The starting design was a nanobody modelled against a CBS domain-containing protein from Archangium, with all three CDR loops and a little framework resting on a patch of helices and loops.

Target: MWVRDVMARGVAVVRPETSFREAVARMRQSRCPLVVVWDGQDIHGLVTMRALVLGAEAWAQGYPIHGVGDVVSHDFILTHEGEAVTELARRLIHAGARRAIVVDGDMRAVGLVSPLELARVDTTGRASELGPQHPPHQDAEAP

Starting nanobody: QVQLVESGGGLVQPGRSLRLSCAASGYGSRIILMAWYRQAPGKQRELVASILIYGSKLYADSVKGRFTISRDNGKNTVYLQMNSLKPEDTAVYYCNVEDSDYWGQGTQVTVSS

Predicted starting complex, target first:
């Protein structure tokens, strides 16, 4: 099982100085609830719609916010389409990161992998009842 | 290893208060966004409150004025002060980090006479 088989596609990529308004527009166009922040050389991380909303509020309150780069999450590692999913899962645990950004040979983001994608792949008995669970997409009550 | 540990729930009478806390451990970087969600039996999980590392906050309409979210950035811990509790607040409460699909076990809050 490879990263390309499980990754979410269609991620918008923006620059750190991109305005909150433009980032929201890019997010709507991509149908992905995240954007990746890239400065042309390094991937800075990712930003959610909720982080954009709260960032815009913080900016309006006078915090020194200059663009989406100031609300980027660094909770990620990099991967590529040809990595084995089991190896990626191990690397995520070791790094203490919740998401992986899938890059191509030019360091351009082509996809995302989260614990949800990994748990679905590992359904044959590797789904972890011992580790953190993915209850936000479950309609069941918490334990 | 990354863990989210919620605590502070319990059984209380209407009108009383509870304070929830959630420690996020094993994260390799600063946490930009933390939030509280809740899920009542037979209902979808819903956002209760969220807080950015800079301190800006967002609340669900149903809890505005009664609940206060706060965070300790040095400990990666988020809190929810719940005042004037109502039976409708009965749910399992979960913290969330960075709008991820990763969740802990949650803490039960029951408001009942």
């Amino acid at each position: 099982m490879w990263v390309r088989d499980v990754m979410a596609r269609g991620v918008a990529v923006v620059r750190p100085e991109t305005s909150f308004r433009e980032a929201v527009a890019r997010m709507r166009q991509s149908r992905c609830p995240l954007v990746v922040v890239w400065d042309g050389q390094d991937i800075h991380g990712l930003v959610t719609m909720r982080a954009l909303v709260l960032g815009a509020e913080a900016w309006a309150q006078g915090y020194p916010i200059h663009g989406v780069g100031d609300v980027v999450s660094h909770d990620f590692i990099l991967t590529h389409e040809g990595e084995a999913v089991t190896e990626l899962a191990r690397r995520l645990i070791h790094a203490g990161a919740r998401r992986a950004i899938v890059v191509d040979g030019d360091m351009r983001a082509v996809g995302l992998v989260s614990p949800l994608e990994l748990a679905r792949v590992d359904t044959t008995g590797r789904a972890s009842e011992l580790g953190p669970q993915h209850p936000p997409h479950q309609d069941a009550e918490a334990p | 290893q990354v863990q989210l540990v919620e605590s502070g729930g319990g059984l209380v009478q209407p009108g009383r208060s509870l304070r929830l806390s959630c420690a996020a451990s094993g994260y390799g970087s600063r946490i930009i966004l933390m939030a509280w969600y809740r899920q009542a039996p037979g209902k979808q999980r819903e956002l209760v409150a969220s807080i950015l590392i800079y301190g800006s906050k967002l609340y669900a309409d149903s809890v505005k004025g009664r609940f206060t979210i706060s965070r300790d950035n040095g400990k990666n811990t988020v809190y929810l002060q719940m005042n004037s509790l109502k039976p409708e607040d009965t749910a399992v409460y979960y913290c969330n980090v960075e709008d991820s699909d990763y969740w802990g076990q949650g803490t039960q809050v029951t408001v009942s006479s």

Numbering is sequential along each chain, not an antibody scheme. Every structure and outcome here is a model's prediction, unverified by experiment.

CDR1 lay along the target's Val71 to His74, while CDR2 covered the helix carrying Leu54, Glu57 and Ala58. CDR3 made polar contacts, including a salt bridge from the binder's Asp99 to the target's Arg50. This design was the initial baseline, meaning the best so far, which each candidate was built from and compared with.

The takeaway for p.Tyr54Pro was that predicted binding deteriorated. This CDR2 tyrosine had packed against the target's Tyr63, Ile65 and Asp70 and hydrogen-bonded to Tyr63 and the Asp70 backbone. Proline has neither the aromatic ring nor a backbone NH, and the candidate found no reliable docking position.

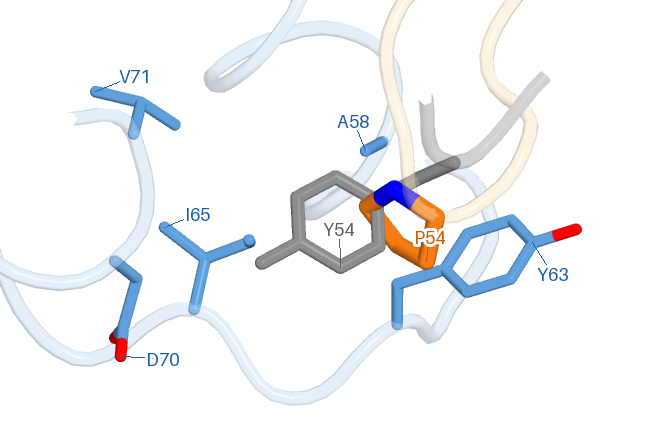
Close-up of p.Tyr54Pro near the target's Tyr63, Ile65 and Asp70, with the old side chain gray, the new one orange and target residues blue. Only one of the repeated predictions is pictured each time, with dashes for its possible hydrogen bonds; a bond that most other predictions lack is treated as absent in the text.

The modelled interface for p.Ile32Asn was likely worse than the baseline's. Ile32, in CDR1, had rested on the target's Val71 and Val72. The variant could not be placed with confidence, plausibly because a polar amide suits two valines poorly.

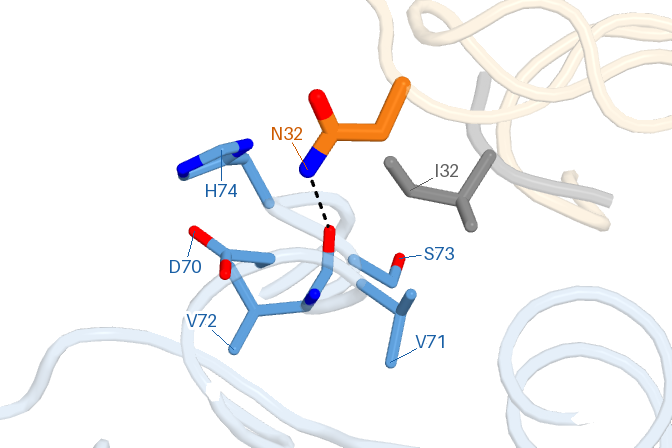
Close-up of p.Ile32Asn with the target's Val71, Val72 and Ser73.

The p.Arg30Pro variant, set against the baseline, was a weaker predicted binder. This CDR1 arginine had only grazed the target's Asp70, Val72 and His74, yet the placement became uncertain. Such light contacts don't explain the loss.

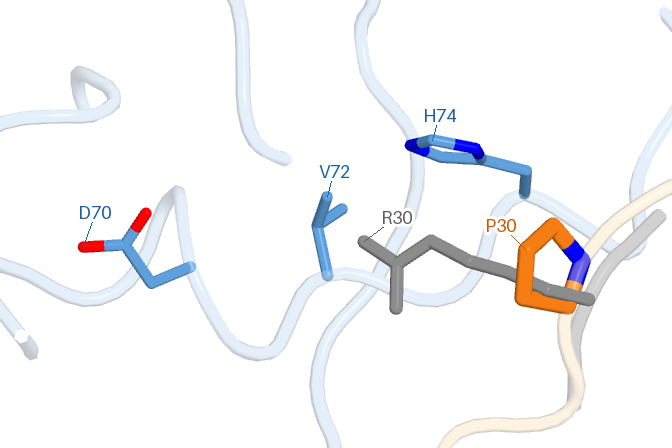
The p.Arg30Pro variant overlaid on the baseline pose, beside the target's Asp70, Val72 and His74.

Judged against the baseline, p.Ser56Asp/p.Lys57Phe/p.Glu98Asp diminished computed binding. In CDR2, Ser56 had hydrogen-bonded to the backbone of the target's Leu54 and touched its Glu57 and Ala58, while Lys57 hardly reached the target. Glu98, in CDR3, had bonded to the target's Ser73 and Arg99. No dependable pose emerged. Putting an acid beside the target's Glu57 or shortening the binder's Glu98 could each have hurt.

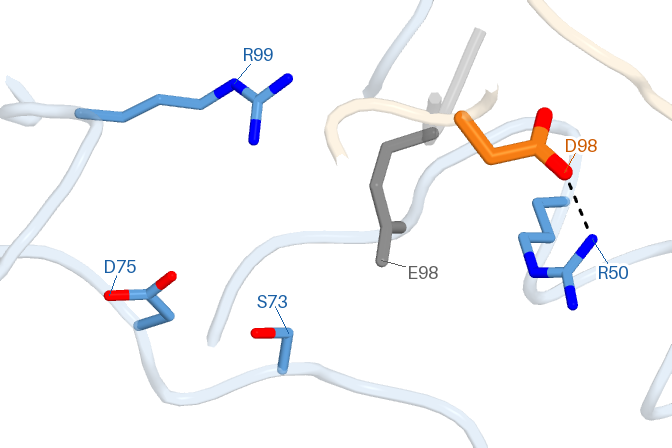
Close-up of p.Glu98Asp with the target's Arg50, Ser73, Asp75 and Arg99.

Next to the baseline, p.Leu52Met was predicted to bind worse. The CDR2 leucine had packed on the target's Leu54, and with methionine the docking was unresolved. Both are hydrophobic, so leucine's branched shape may have mattered.

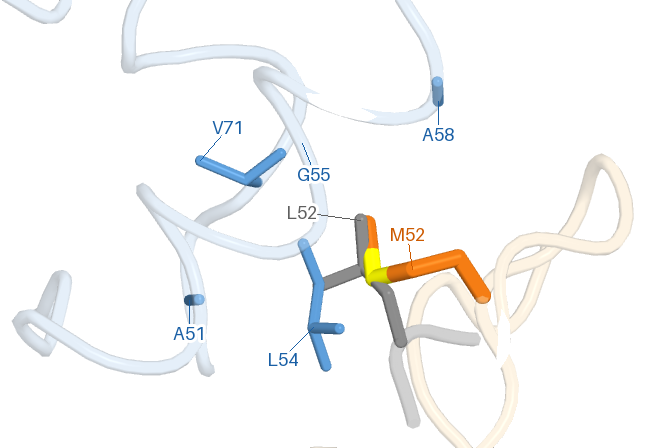
Close-up of p.Leu52Met with the target's Ala51, Leu54 and Gly55.

The computed binding call for p.Glu98Tyr was a loss. The CDR3 glutamate had made a hydrogen bond to the target's Ser73 and a backbone one to its Arg99. Tyrosine gave no trustworthy arrangement, perhaps because a rigid ring could not reproduce that geometry.

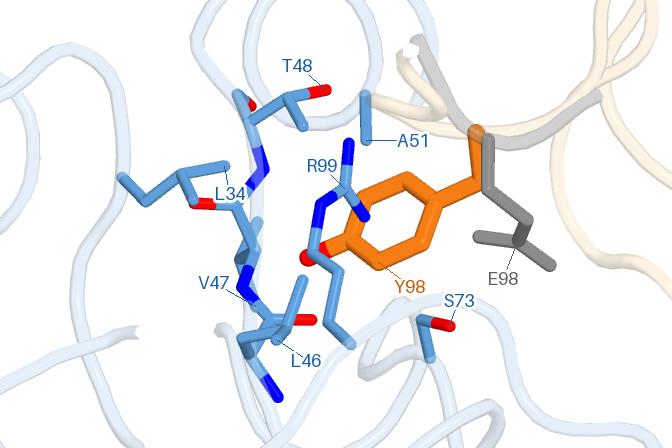
The p.Glu98Tyr variant overlaid on the baseline pose, near the target's Thr48, Ser73 and Arg99.

With p.Leu33Gln/p.Leu52Ser/p.Ser56Glu, predicted binding deteriorated, and no clear pose formed. The binder's Leu33 (CDR1) and Leu52 had leaned on the target's Arg50 and Leu54, respectively. Both became polar, while position 56 gained an acid near the target's Glu57. Any of the three could have contributed.

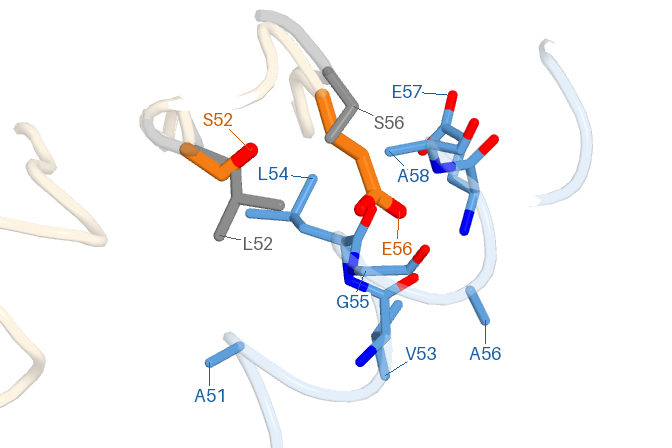
The p.Ser56Glu and p.Leu52Ser swaps overlaid on the baseline pose, with the target's Leu54, Glu57 and Ala58.

For p.Leu33Gly, the modelled interface was likely poorer than the baseline's. Glycine removed the side chain that had packed on the target's Arg50, and the model could not settle on a placement. Arginine has a greasy stem below its charged tip, which may explain why leucine suited it.

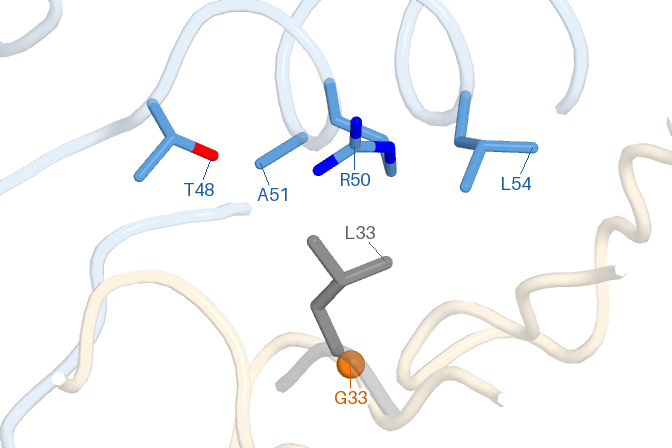
The p.Leu33Gly variant overlaid on the baseline pose, beside the target's Thr48, Arg50 and Leu54.

The p.Leu33Tyr/p.Asp99Arg/p.Asp101Tyr variant was a weaker predicted binder than the baseline, with no convincing pose. The binder's Asp99 had hydrogen-bonded to the target's Thr48 and formed the salt bridge with Arg50, which the binder's Leu33 also touched. Asp101, likewise in CDR3, had contacted the target's Ser114 and Leu116. Setting arginine against arginine was the obvious suspect, though that swap was not isolated.

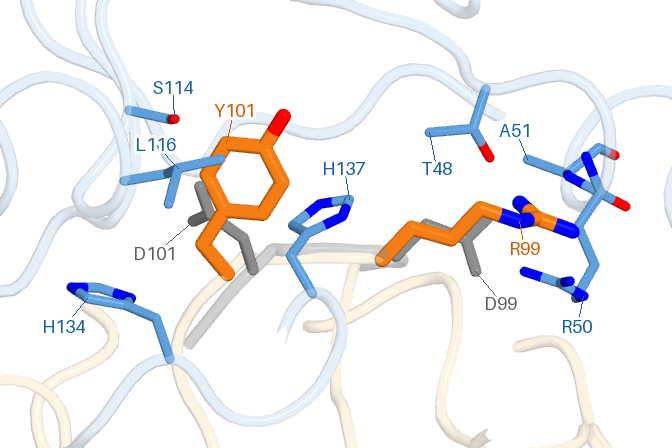
The p.Asp99Arg and p.Asp101Tyr swaps overlaid on the baseline pose, with the target's Thr48, Arg50, Ser114 and Leu116.

Against the baseline, p.Ser50Glu conferred diminished binding in the model. This CDR2 serine had just brushed the target's Arg50 and Leu54. An acid near arginine sounds attractive, but the docking became unreliable, possibly for lack of room.

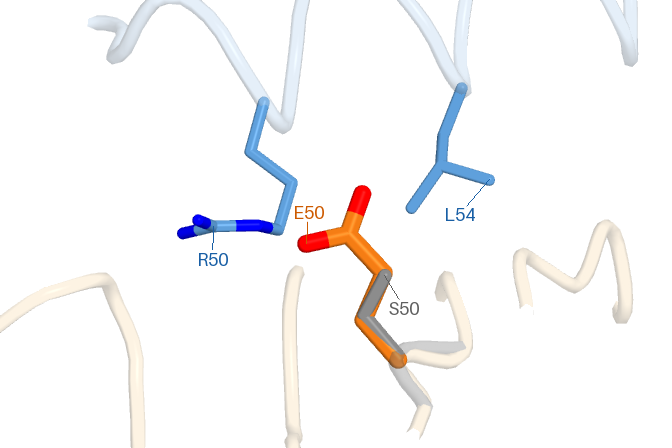
The p.Ser50Glu variant overlaid on the baseline pose, next to the target's Arg50 and Leu54.

Next to the baseline, p.Ser29Phe/p.Arg30Pro/p.Ser56Phe was predicted to bind better, and it became the new baseline. In CDR1, Phe29 kept serine's contact with the target's His74 and added Asp75, while Pro30 made no lasting contact. Phe56 gave up serine's hydrogen bond but spread beyond the target's Glu57 and Ala58 to Gln61 and Tyr63. The pose shifted, costing the binder's Val2, Tyr27 and Tyr54 their links to the target's Gly96, Arg98 and Tyr63, respectively. Broader aromatic packing was a plausible cause, especially as the proline alone had done worse, but neither phenylalanine was tested separately.

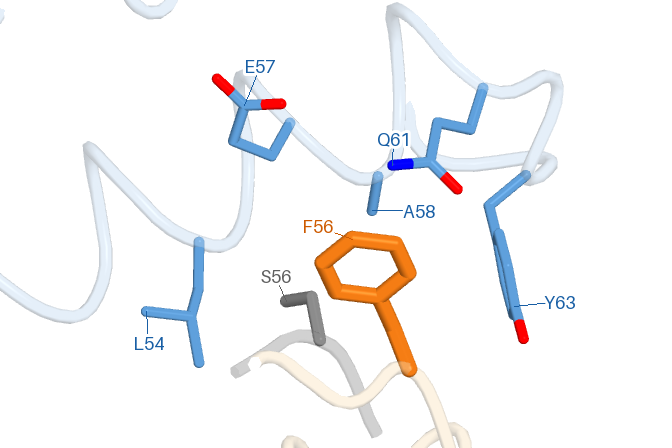
Close-up of p.Ser56Phe with the target's Leu54, Glu57, Ala58, Gln61 and Tyr63.

The predicted binding call for p.Leu52Met/p.Phe56Met/p.Ser100Trp was a large loss, with no credible docking. The swaps replaced the leucine on the target's Leu54, removed the ring spanning its Glu57 to Tyr63, and put a bulky CDR3 side chain where serine had met its Arg98. The binder's Met52 had already fared worse alone, but the blame here could not be divided.

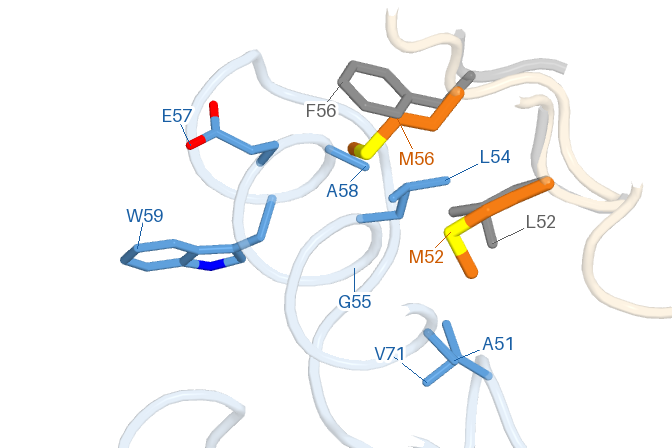
The p.Phe56Met and p.Leu52Met swaps overlaid on the baseline pose, with the target's Leu54, Glu57 and Ala58.

The takeaway for p.Leu58Met was that predicted binding improved, so it was kept. The CDR2 leucine had touched the target's Leu54, and methionine held that contact while also reaching Glu57, probably through its longer, flexible chain. Elsewhere, the binder's Val2, Glu98 and Asp99 picked up contacts with the target's Gly96, Ser73 and Arg99, respectively.

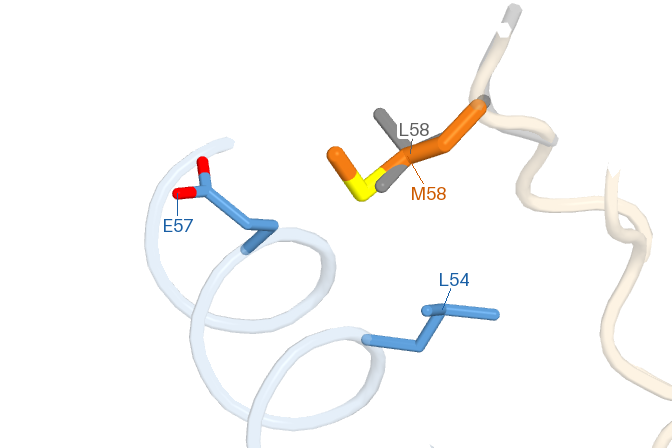
Close-up of p.Leu58Met with the target's Leu54 and Glu57.

The modelled interface for p.Lys57Ala was likely better than the baseline's, and this swap was carried forward too. Neither residue at this CDR2 position touched the target consistently, and the three contacts just gained elsewhere disappeared. The contacts therefore don't account for the improvement.

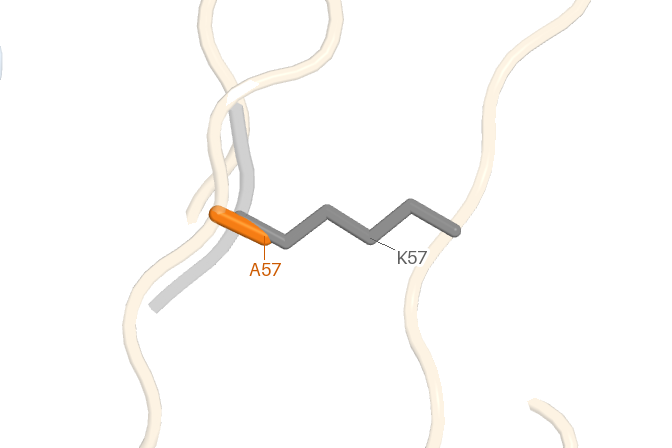
Close-up of p.Lys57Ala, with no target residue near enough to be drawn.

The p.Ile32Asn variant of this newer baseline was a weaker predicted binder. Isoleucine had packed on the target's Val71 and Ser73, whereas asparagine only skimmed Asp70, Val71 and Val72. As the pose moved, the binder's Phe29 lost the target's Asp75, and its Glu98 went from hydrogen-bonding with the target's Ser73 to simply touching it. New CDR3 contacts with the target's Arg98 did not compensate, again suggesting a need for hydrophobic packing here.

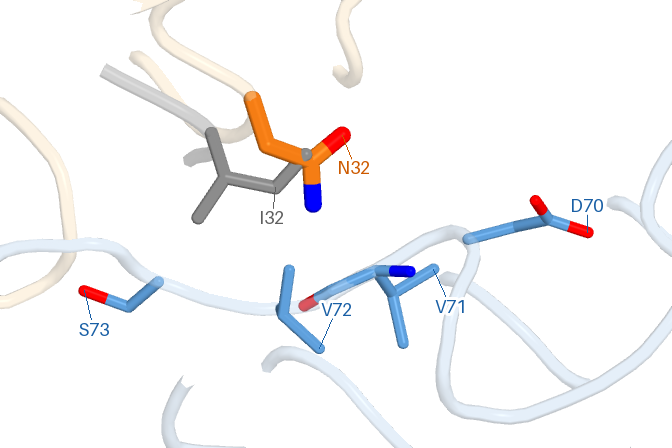
Close-up of p.Ile32Asn with the target's Asp70, Val71, Val72 and Ser73.

Judged against the baseline, p.Tyr54Pro again diminished computed binding. Tyrosine had packed on the target's Ile65 and Asp70 and hydrogen-bonded to the Asp70 backbone, while proline kept no steady contact. The binder shifted, bringing its Val2, Gly28 and Phe29 against the target's Ala95 to Ala97 stretch, which apparently could not replace the tyrosine's grip.

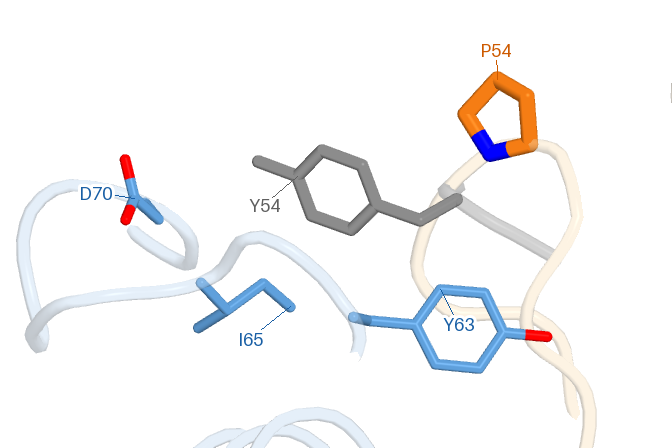
Close-up of p.Tyr54Pro with the target's Tyr63, Ile65 and Asp70.

Next to the baseline, p.Phe29Asp was predicted to bind far worse, and no well-defined pose remained. The CDR1 ring had lain against the target's His74 and Asp75. Aspartate probably both forfeited that packing and brought a negative charge close to another.

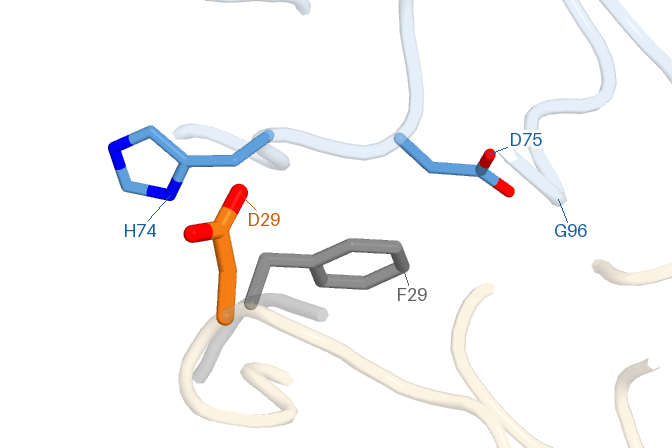
The p.Phe29Asp variant overlaid on the baseline pose, near the target's His74, Asp75 and Gly96.

The computed binding call for p.Ser100Thr was essentially no change, so the baseline stayed. The CDR3 serine had scarcely met the target's Arg98, while threonine, with its extra methyl, packed against it. The binder's Glu98 and Asp99 also gained backbone hydrogen bonds to the target's Arg99, and Glu98 packed on its Ser73, without any evident benefit.

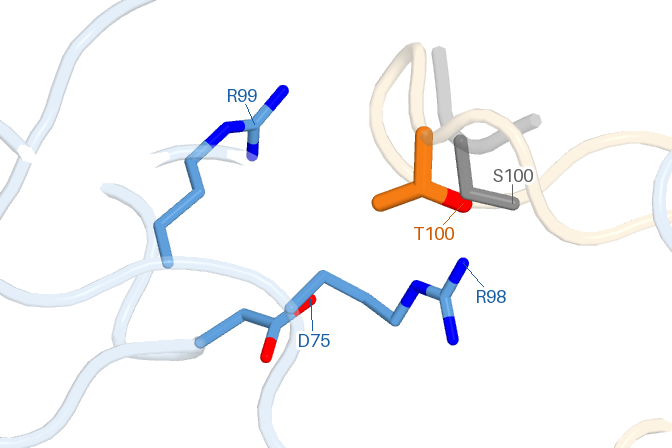
Close-up of p.Ser100Thr with the target's Asp75, Arg98 and Arg99.

The best design overall was p.Ser29Phe/p.Arg30Pro/p.Ser56Phe/p.Lys57Ala/p.Leu58Met. It was predicted to bind far better than the start, though its interface was modelled with only moderate confidence.

Final nanobody: QVQLVESGGGLVQPGRSLRLSCAASGYGFPIILMAWYRQAPGKQRELVASILIYGFAMYADSVKGRFTISRDNGKNTVYLQMNSLKPEDTAVYYCNVEDSDYWGQGTQVTVSS

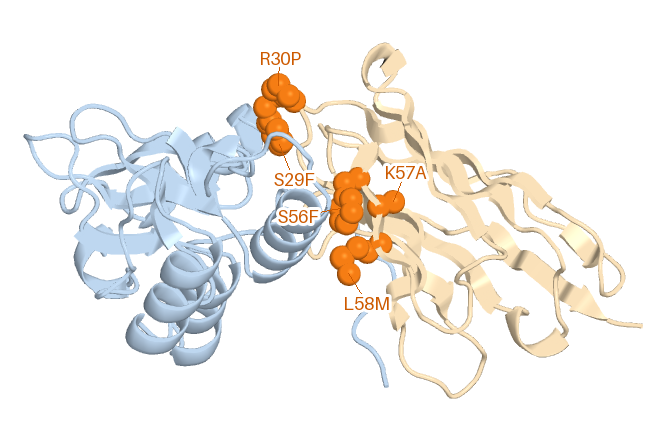
The whole final complex, with the target pale blue, the binder pale orange and side chains that differ from the start as orange spheres.

For this target, the predictions favored hydrophobic and aromatic packing around a few polar anchors. The target's Leu54 helix was covered by the binder's Leu52, Phe56 and Met58, with the ring extending to the target's Tyr63. The loops suited a tyrosine at binder position 54 against Ile65 and Asp70, an isoleucine at 32 against Val71, and a phenylalanine at 29 against His74 and Asp75. The target's Arg50 was held by the binder's Leu33, framework Tyr37 and acidic Asp99. The binder's Glu98 kept its hydrogen bond to the target's Ser73, despite lying near the like-charged Asp75.

On the binder, the predictions favored alanine over lysine at 57 and tolerated serine or threonine at 100. They argued against acids at 29 and 50, asparagine at 32, glycine at 33, methionine at 52, proline at 54 and tyrosine at 98. Acids at 56 and arginine at 99 also looked like things to avoid, though both were tried only alongside other swaps.